Client: My target is the molybdopterin synthase sulfur carrier subunit from Actinomycetes, and I have a 94-residue minibinder.

Target: MSVTLRYFAAAAEAAGRPEERLDLPADTTLASLREQLAGRDLEMARIVPICSFLVNSVSTPADSLTPLTDGDAVDVLPPFAGG

Starting design: GEEEREAAALILELDESAARRLVRRLPRVARKAARVLREAGPDASPLELLARFARVIDDREIDEAAELFAGVPPAPSGWTPQDIFPLLRRLKRQ

Backbone model:
């Protein structure tokens, strides 16, 4: 299945791009995707564990085991800095 | 005034000068931000505030605000207007 990732703020800096499309196994969950992203390199390993996630604009627990669906958009949101 | 400026800074991740500019140039947007902050109270998370704000701001107002802060460079340590307004649009569409 195809999923679009959108990275914000420090997450975009860590990923090296503002967004990307991934082809993933059909049984991929947000939890397994998050582990895959954190495993890419040191920068992603640092930022991904402290991020919040939206799946199709809905706040979704980072440990969700619900499978993603073809065409899903996942937003990766680091903590807000405040004012 | 002060309430509008504080709410804009908190909800939209704007610094002092940007928050003042929003209050001056788009006062209706700033008043909506103040209303959201007042109604949500002190314990609401930043994402909750932004999601509530997304429910009250219309698309034209988002466009005007985004244009007002177009070209502002990313801060080294955090969120910027270029991050906040696309996220706001996304939250509005849920």

How does it sit?

Consultant: It gathers around the target's C-terminal tail. Binder residues Glu13, Pro46, Leu47, Leu50, Trp79, Ile84 and Leu87 all touch target Phe80. Trp79 and Leu87 also reach target Phe8 and Leu77, while the binder's Arg90 forms a salt bridge with target Asp75. Every structure and binding effect we discuss is predicted by computation, not measured.

Client: What happens with aspartate in place of the binder's Glu13?

Consultant: The calculation disfavors it. This loop glutamate lies against target Phe80 and Ala81 and hydrogen-bonds to the Gly82 backbone. Aspartate keeps the charge but may be too short to reach, though the new complex is too uncertain to confirm that.

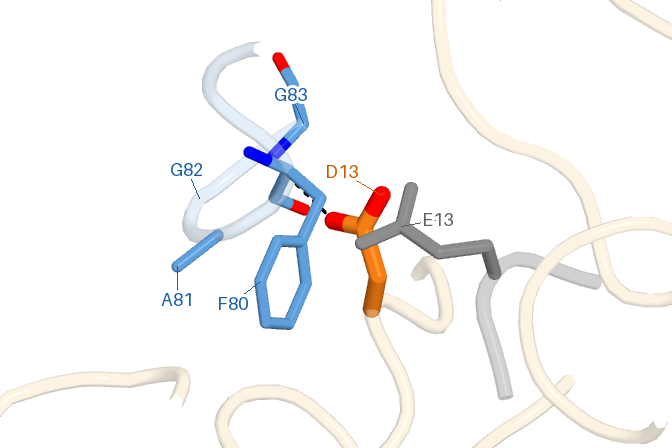
Aspartate in place of Glu13 near target Phe80 to Gly83, with the old side chain gray, the new one orange and target residues blue. Only one of the repeated predictions is pictured each time, with dashes for its possible hydrogen bonds; the text follows the consensus of the predictions, so the two can differ.

Client: And phenylalanine in place of Leu91, in helix 6?

Consultant: That is disfavored too. The leucine only grazes target Leu54 and Ser57, and the mutant has no reliable placement. A rigid ring might crowd this edge, but such faint contacts explain little.

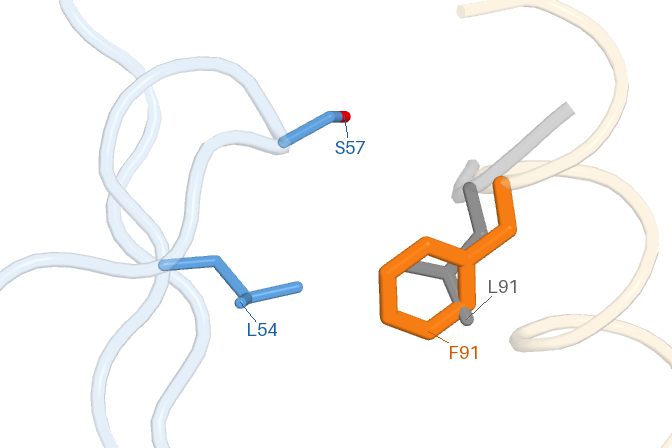
Phenylalanine in place of Leu91, beside target Leu54 and Ser57.

Client: How about valine in place of Ile84, in the same helix?

Consultant: It loses out to the starting design. Ile84 rests against target Phe80, so removing a carbon plausibly loosens the fit around that ring. How the valine design would sit is unclear.

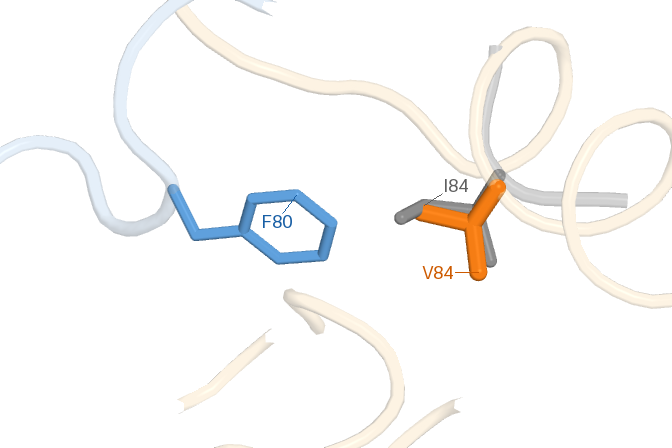
Valine in place of Ile84, beside target Phe80.

Client: Suppose I combine alanine in place of Glu13, methionine in place of Leu47, isoleucine in place of Leu50 and glutamate in place of Leu87.

Consultant: The combination is disfavored. All four original residues touch target Phe80, and no dependable arrangement emerges without them. Glutamate at 87 would bring a charge against the target's hydrophobic Phe8, Leu77 and Phe80, but the blame cannot be assigned to one mutation.

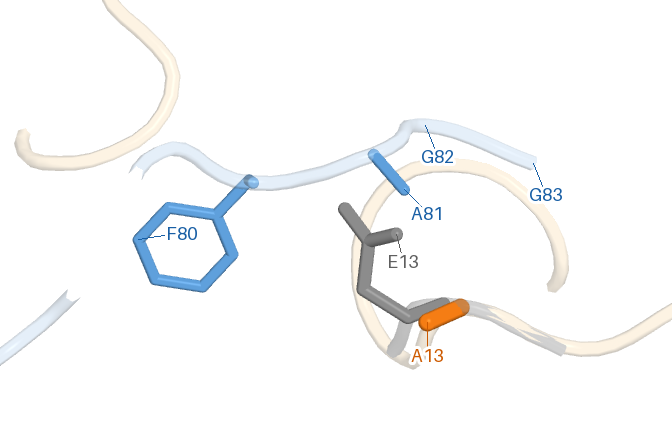
Alanine in place of Glu13, overlaid on the earlier pose near target Phe80 to Gly83.

Client: What about alanine in place of both Val29 and Pro46, arginine in place of Trp79 and isoleucine in place of Arg90?

Consultant: The calculation goes against this set and cannot place it with confidence. Val29 has no lasting target contact, but Pro46 touches target Phe80, Trp79 spans target Phe8, Ala9, Leu77, Pro78 and Phe80, and Arg90 supplies the salt bridge. Any of those losses could matter.

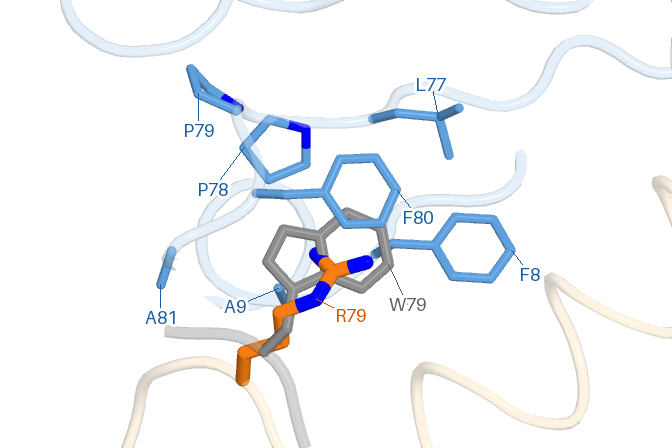
Arginine in place of Trp79, overlaid on the earlier pose near target Phe8, Ala9 and Leu77 to Ala81.

Client: Take aspartate in place of the binder's Ala9, methionine in place of Asp83, glutamine in place of Arg90 and arginine in place of Leu91.

Consultant: This design is disfavored, with its position left unresolved. It gives up the side chains of Asp83, which hydrogen-bonds to the backbone of target Ala9, and Arg90, which pairs with target Asp75. The other two positions had little or no contact, and the individual effects cannot be separated.

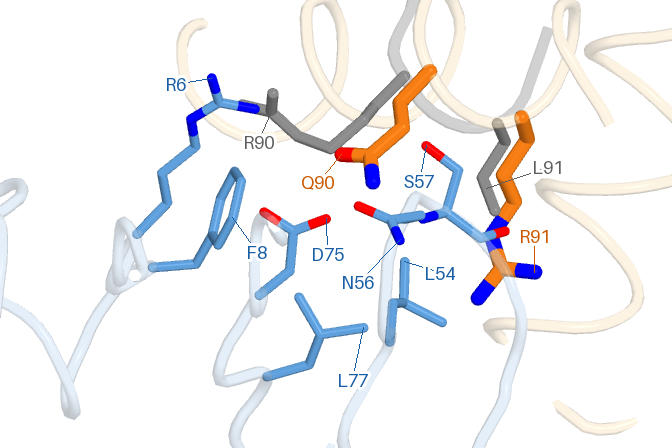
Glutamine in place of Arg90 and arginine in place of Leu91, overlaid on the earlier pose near target Arg6, Ser57 and Asp75.

Client: How does leucine in place of Trp79 fare?

Consultant: It is disfavored by the calculation. Besides its broad packing, this loop tryptophan hydrogen-bonds to the backbone of target Pro78 and Pro79. Leucine offers neither a flat ring nor a side-chain donor, which may be why no convincing complex appears.

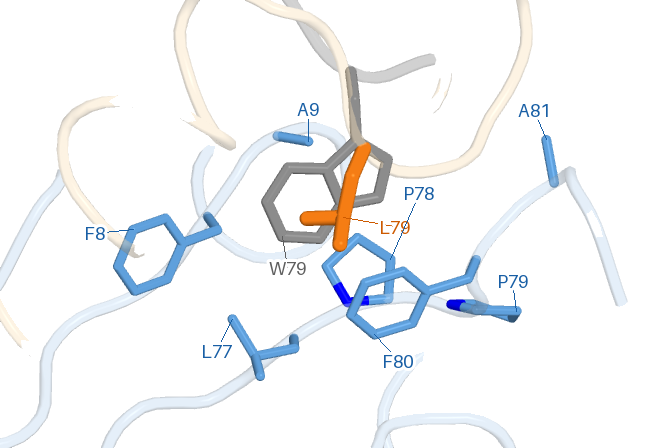
Leucine in place of Trp79, near target Phe8, Ala9 and Leu77 to Ala81.

Client: And tyrosine in place of Trp79?

Consultant: The calculation favors it, and it becomes the working design. Tyrosine touches the same target residues and keeps the hydrogen bond to Pro78, though not to Pro79. Elsewhere, the binder's Ser77 gains contact with target Ala81 and Gln94 bonds to the backbone of target Asn56, while Asp83 shifts from target Ala9 to Phe8. A smaller ring that still donates a hydrogen bond may settle more comfortably here.

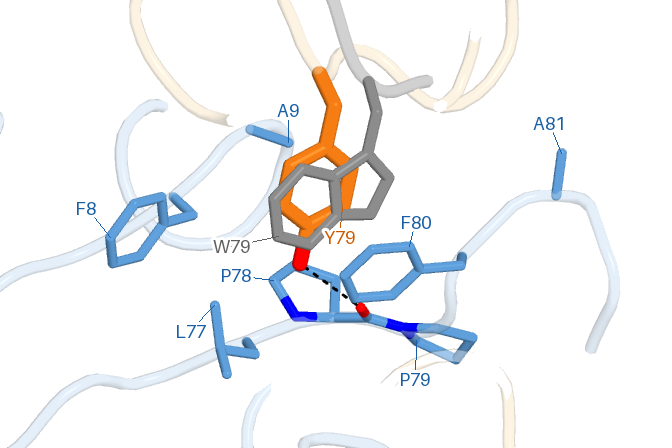
Tyrosine in place of Trp79, near target Phe8, Ala9 and Leu77 to Ala81.

Client: What comes of arginine in place of both Ala51 and Pro86, glycine in place of Ala75 and glutamine in place of Arg90?

Consultant: Together they are favored, and all four enter the working design. Ala51 and Pro86 had no consistent contacts. Now Arg51, in helix 4, hydrogen-bonds to target Ser59 and the Ser57 backbone. Arg86, in helix 6, bonds to the backbone of target Tyr7 and Pro18 and lies against Phe8 and Pro18. Gln90 gives up the salt bridge but replaces a like-charge encounter with target Arg6 with a hydrogen bond. Gly75 makes no steady contact. The longer reach of the arginines probably helps, though the credit belongs to the set.

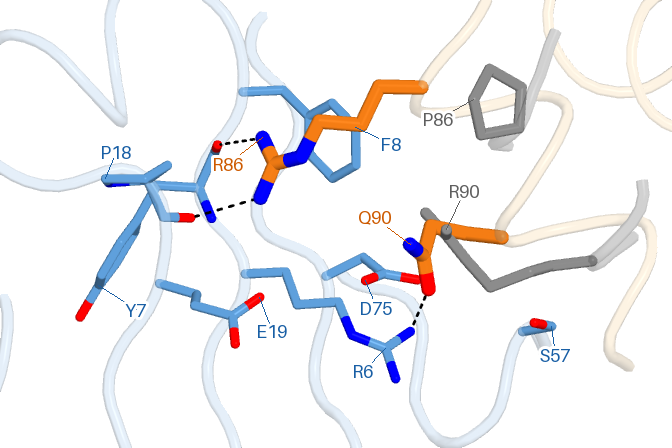
Glutamine in place of Arg90 and arginine in place of Pro86, near target Arg6, Tyr7, Phe8, Pro18 and Asp75.

Client: What does glutamate in place of Ala66 do?

Consultant: The calculation is essentially indifferent, so alanine stays. Neither side chain at this helix 5 position engages the target.

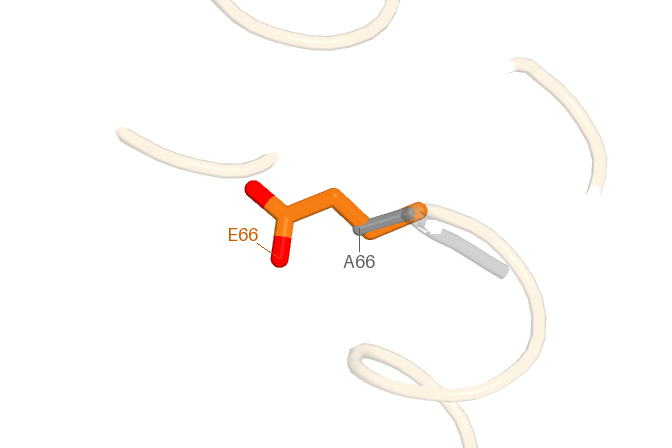
Glutamate in place of Ala66, with no target residue close enough to draw.

Client: Consider alanine in place of Arg51, phenylalanine in place of Tyr79, isoleucine in place of Arg86 and asparagine in place of Gln94.

Consultant: That is strongly disfavored. Gln94 only brushes the target, but the other three mutations remove side chains that hydrogen-bond around target Ser57, Pro78 and Tyr7. Losing those anchors together could explain why no trustworthy pose remains.

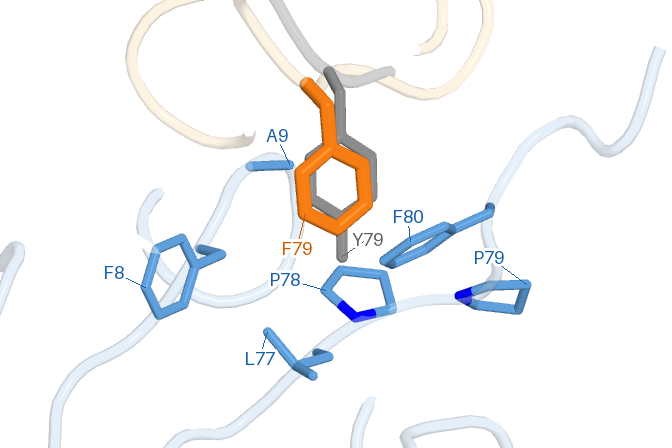
Phenylalanine in place of Tyr79, near target Phe8, Ala9 and Leu77 to Phe80.

Client: And isoleucine in place of Leu47, phenylalanine in place of both Leu50 and Tyr79, and tryptophan in place of Asp83?

Consultant: The calculation disfavors this by a wide margin. Leu47 is only lightly engaged here, Leu50 touches target Phe80, and Asp83 touches target Ala9. Larger rings at 50 and 83 may crowd the site while position 79 loses its hydroxyl, but the placement is too doubtful to tell.

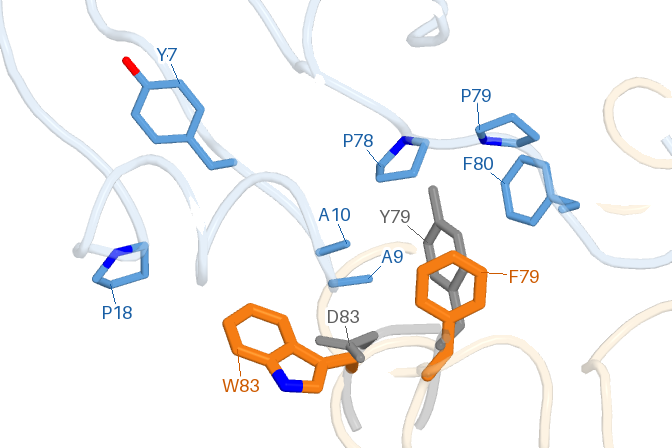
Phenylalanine in place of Tyr79 and tryptophan in place of Asp83, overlaid on the earlier pose near target Ala9, Pro78 and Phe80.

Client: How about methionine in place of Gly78?

Consultant: It is strongly favored and joins the working design. The loop glycine barely reached target Ala9, whereas methionine lies against target Pro78. The binder's Glu13 and Pro46 also gain contacts along the target's tail, although Ser77 loses its hold there and Gln90 loses its bond to target Arg6. A flexible, nonpolar side chain probably covers proline surface that glycine left bare.

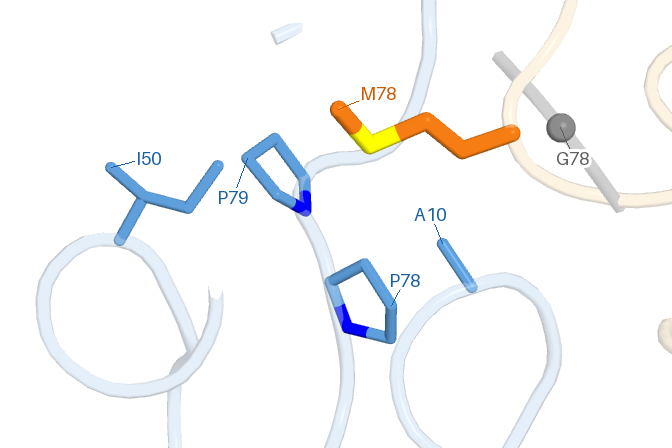
Methionine in place of Gly78, near target Ala10, Ile50, Pro78 and Pro79.

Client: And glutamate in place of Gln82?

Consultant: The prediction hardly moves, and glutamine is kept. Although it belongs to helix 6, this position makes no stable target contact with either residue.

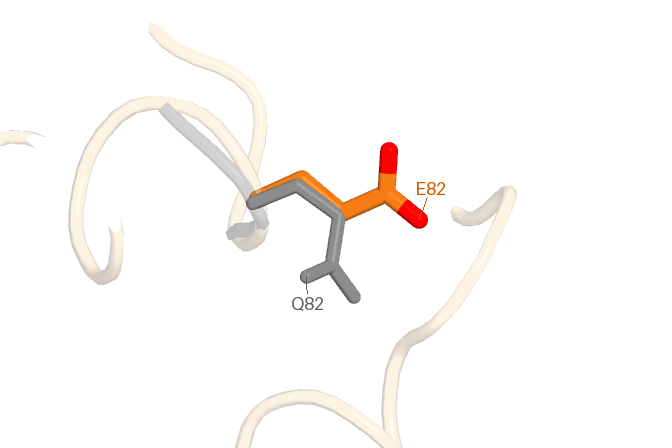
Glutamate in place of Gln82, with no target residue close enough to draw.

Client: What about phenylalanine in place of Tyr79 on its own?

Consultant: The calculation comes down heavily against it. The ring still touches target Ala9, Pro78 and Phe80, but the hydrogen bond to the Pro78 backbone disappears. Since only the hydroxyl is removed, that bond looks central to predicted binding. This fits tryptophan, also a donor, outperforming leucine.

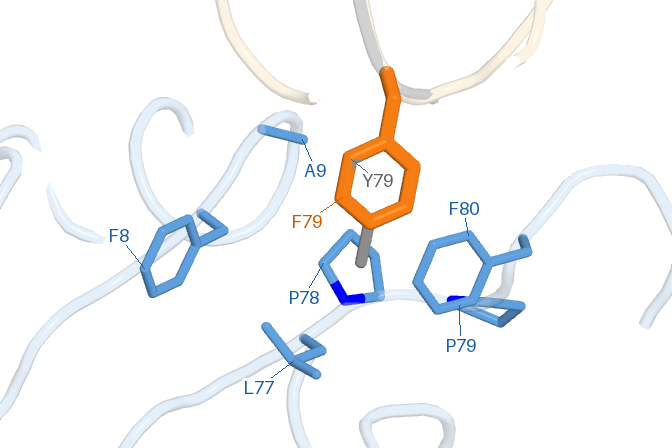
Phenylalanine in place of Tyr79, near target Phe8, Ala9 and Leu77 to Phe80.

Client: Suppose the binder has arginine in place of Ala9, valine in place of Ile57, threonine in place of Gln90 and alanine in place of Gln94.

Consultant: This set is favored and becomes the working design. Positions 9 and 57 have no regular target contact before or after. Thr90 keeps touching target Phe8 but leaves Arg6, and Ala94 only skims target Ser57, where glutamine packed. No contact is gained, so the contacts do not explain the improvement.

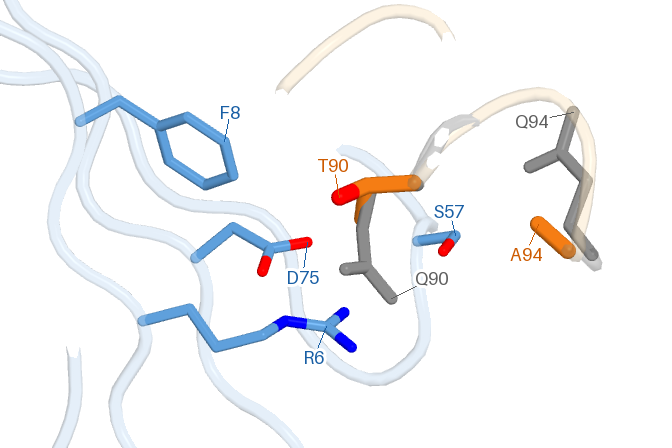
Threonine in place of Gln90 and alanine in place of Gln94, near target Arg6, Phe8, Ser57 and Asp75.

Client: How does methionine in place of Leu47 fare?

Consultant: It is disfavored. Both side chains touch target Phe80, but the binder's Arg51 loses its bond to target Ser59, and Thr90 loses contact with target Phe8. Leucine's shape may hold helix 4 in a better position.

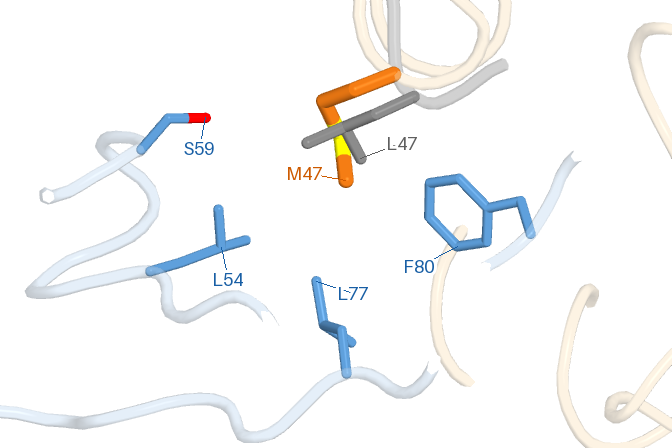
Methionine in place of Leu47, near target Leu54, Ser59, Leu77 and Phe80.

Client: What of leucine in place of both Glu13 and Pro46, glycine in place of Arg60 and glutamate in place of Arg86?

Consultant: They are sharply disfavored as a group. Both leucines touch target Phe80, but position 13 loses its packing and backbone bond with target Ala81, and position 46 loses target Gly82 and Gly83. Glu86 merely grazes target Phe8, without arginine's hydrogen bonds. Position 60 makes no contact either way, though glycine could weaken its helix. Several losses probably add up.

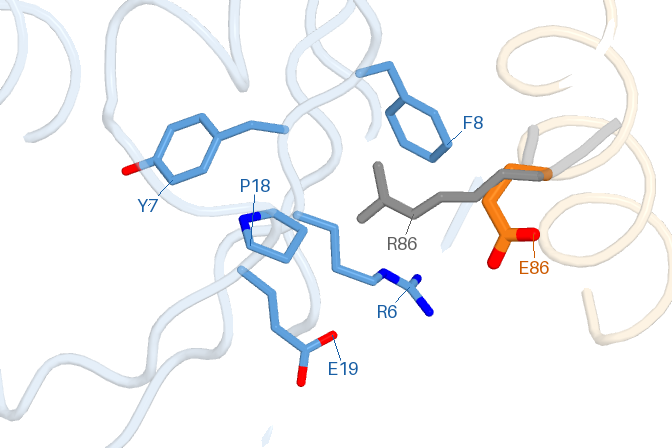
Glutamate in place of Arg86, near target Arg6, Tyr7, Phe8, Pro18 and Glu19.

Client: And leucine in place of Arg86 alone?

Consultant: The calculation disfavors it. Leucine keeps contact with target Phe8 but loses the packing on Pro18 and the backbone bonds to Tyr7 and Pro18. Arginine's length and donor groups seem to matter, and neither leucine nor glutamate supplies them.

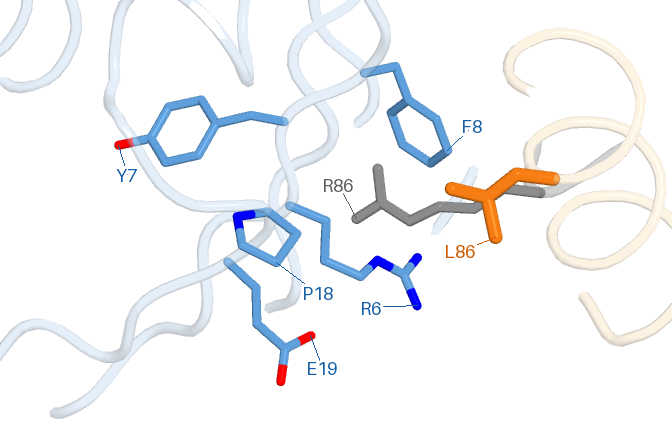
Leucine in place of Arg86, near target Arg6, Tyr7, Phe8, Pro18 and Glu19.

Client: Which design comes out best overall?

Consultant: The working design, which carries Arg9, Arg51, Val57, Gly75, Met78, Tyr79, Arg86, Thr90 and Ala94. It is strongly favored over the start, and its interface is predicted with confidence.

Final design: GEEEREAARLILELDESAARRLVRRLPRVARKAARVLREAGPDASPLELLRRFARVVDDREIDEAAELFAGVPPGPSMYTPQDIFRLLRTLKRA

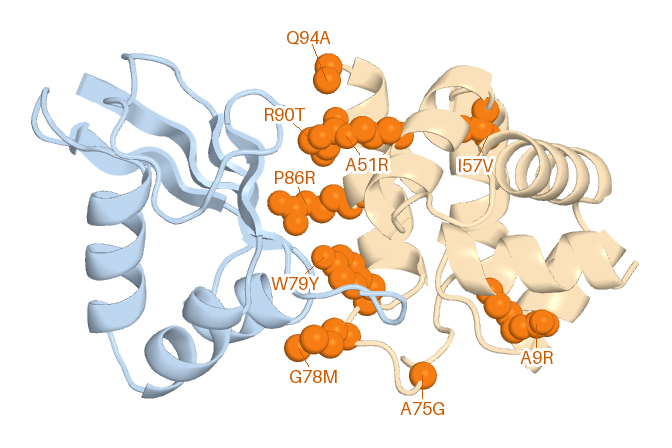
The final complex, with the target pale blue, the binder pale orange and side chains that differ from the start as orange spheres.

Client: So what does this target want from a binder?

Consultant: The predictions favor nonpolar packing around target Phe80, Pro78 and Phe8, secured by hydrogen bonds to the target's backbone. The clearest preferences are a ring with a donor at binder position 79, preferably tyrosine, methionine at 78 against target Pro78, and arginine at 86 reaching target Tyr7 and Pro18. They also favor keeping Glu13 along the tail, Leu47 near target Phe80 and isoleucine at 84. Pro46, Arg51, Asp83, Leu87 and Thr90 complete the modelled interface, though none is tested alone.

The mutations to avoid are those that remove the donor at 79 or 86, shorten 13 or 84, or put methionine at 47 or phenylalanine at 91. Adding negative charge at 66 or 82, away from the target, makes little predicted difference.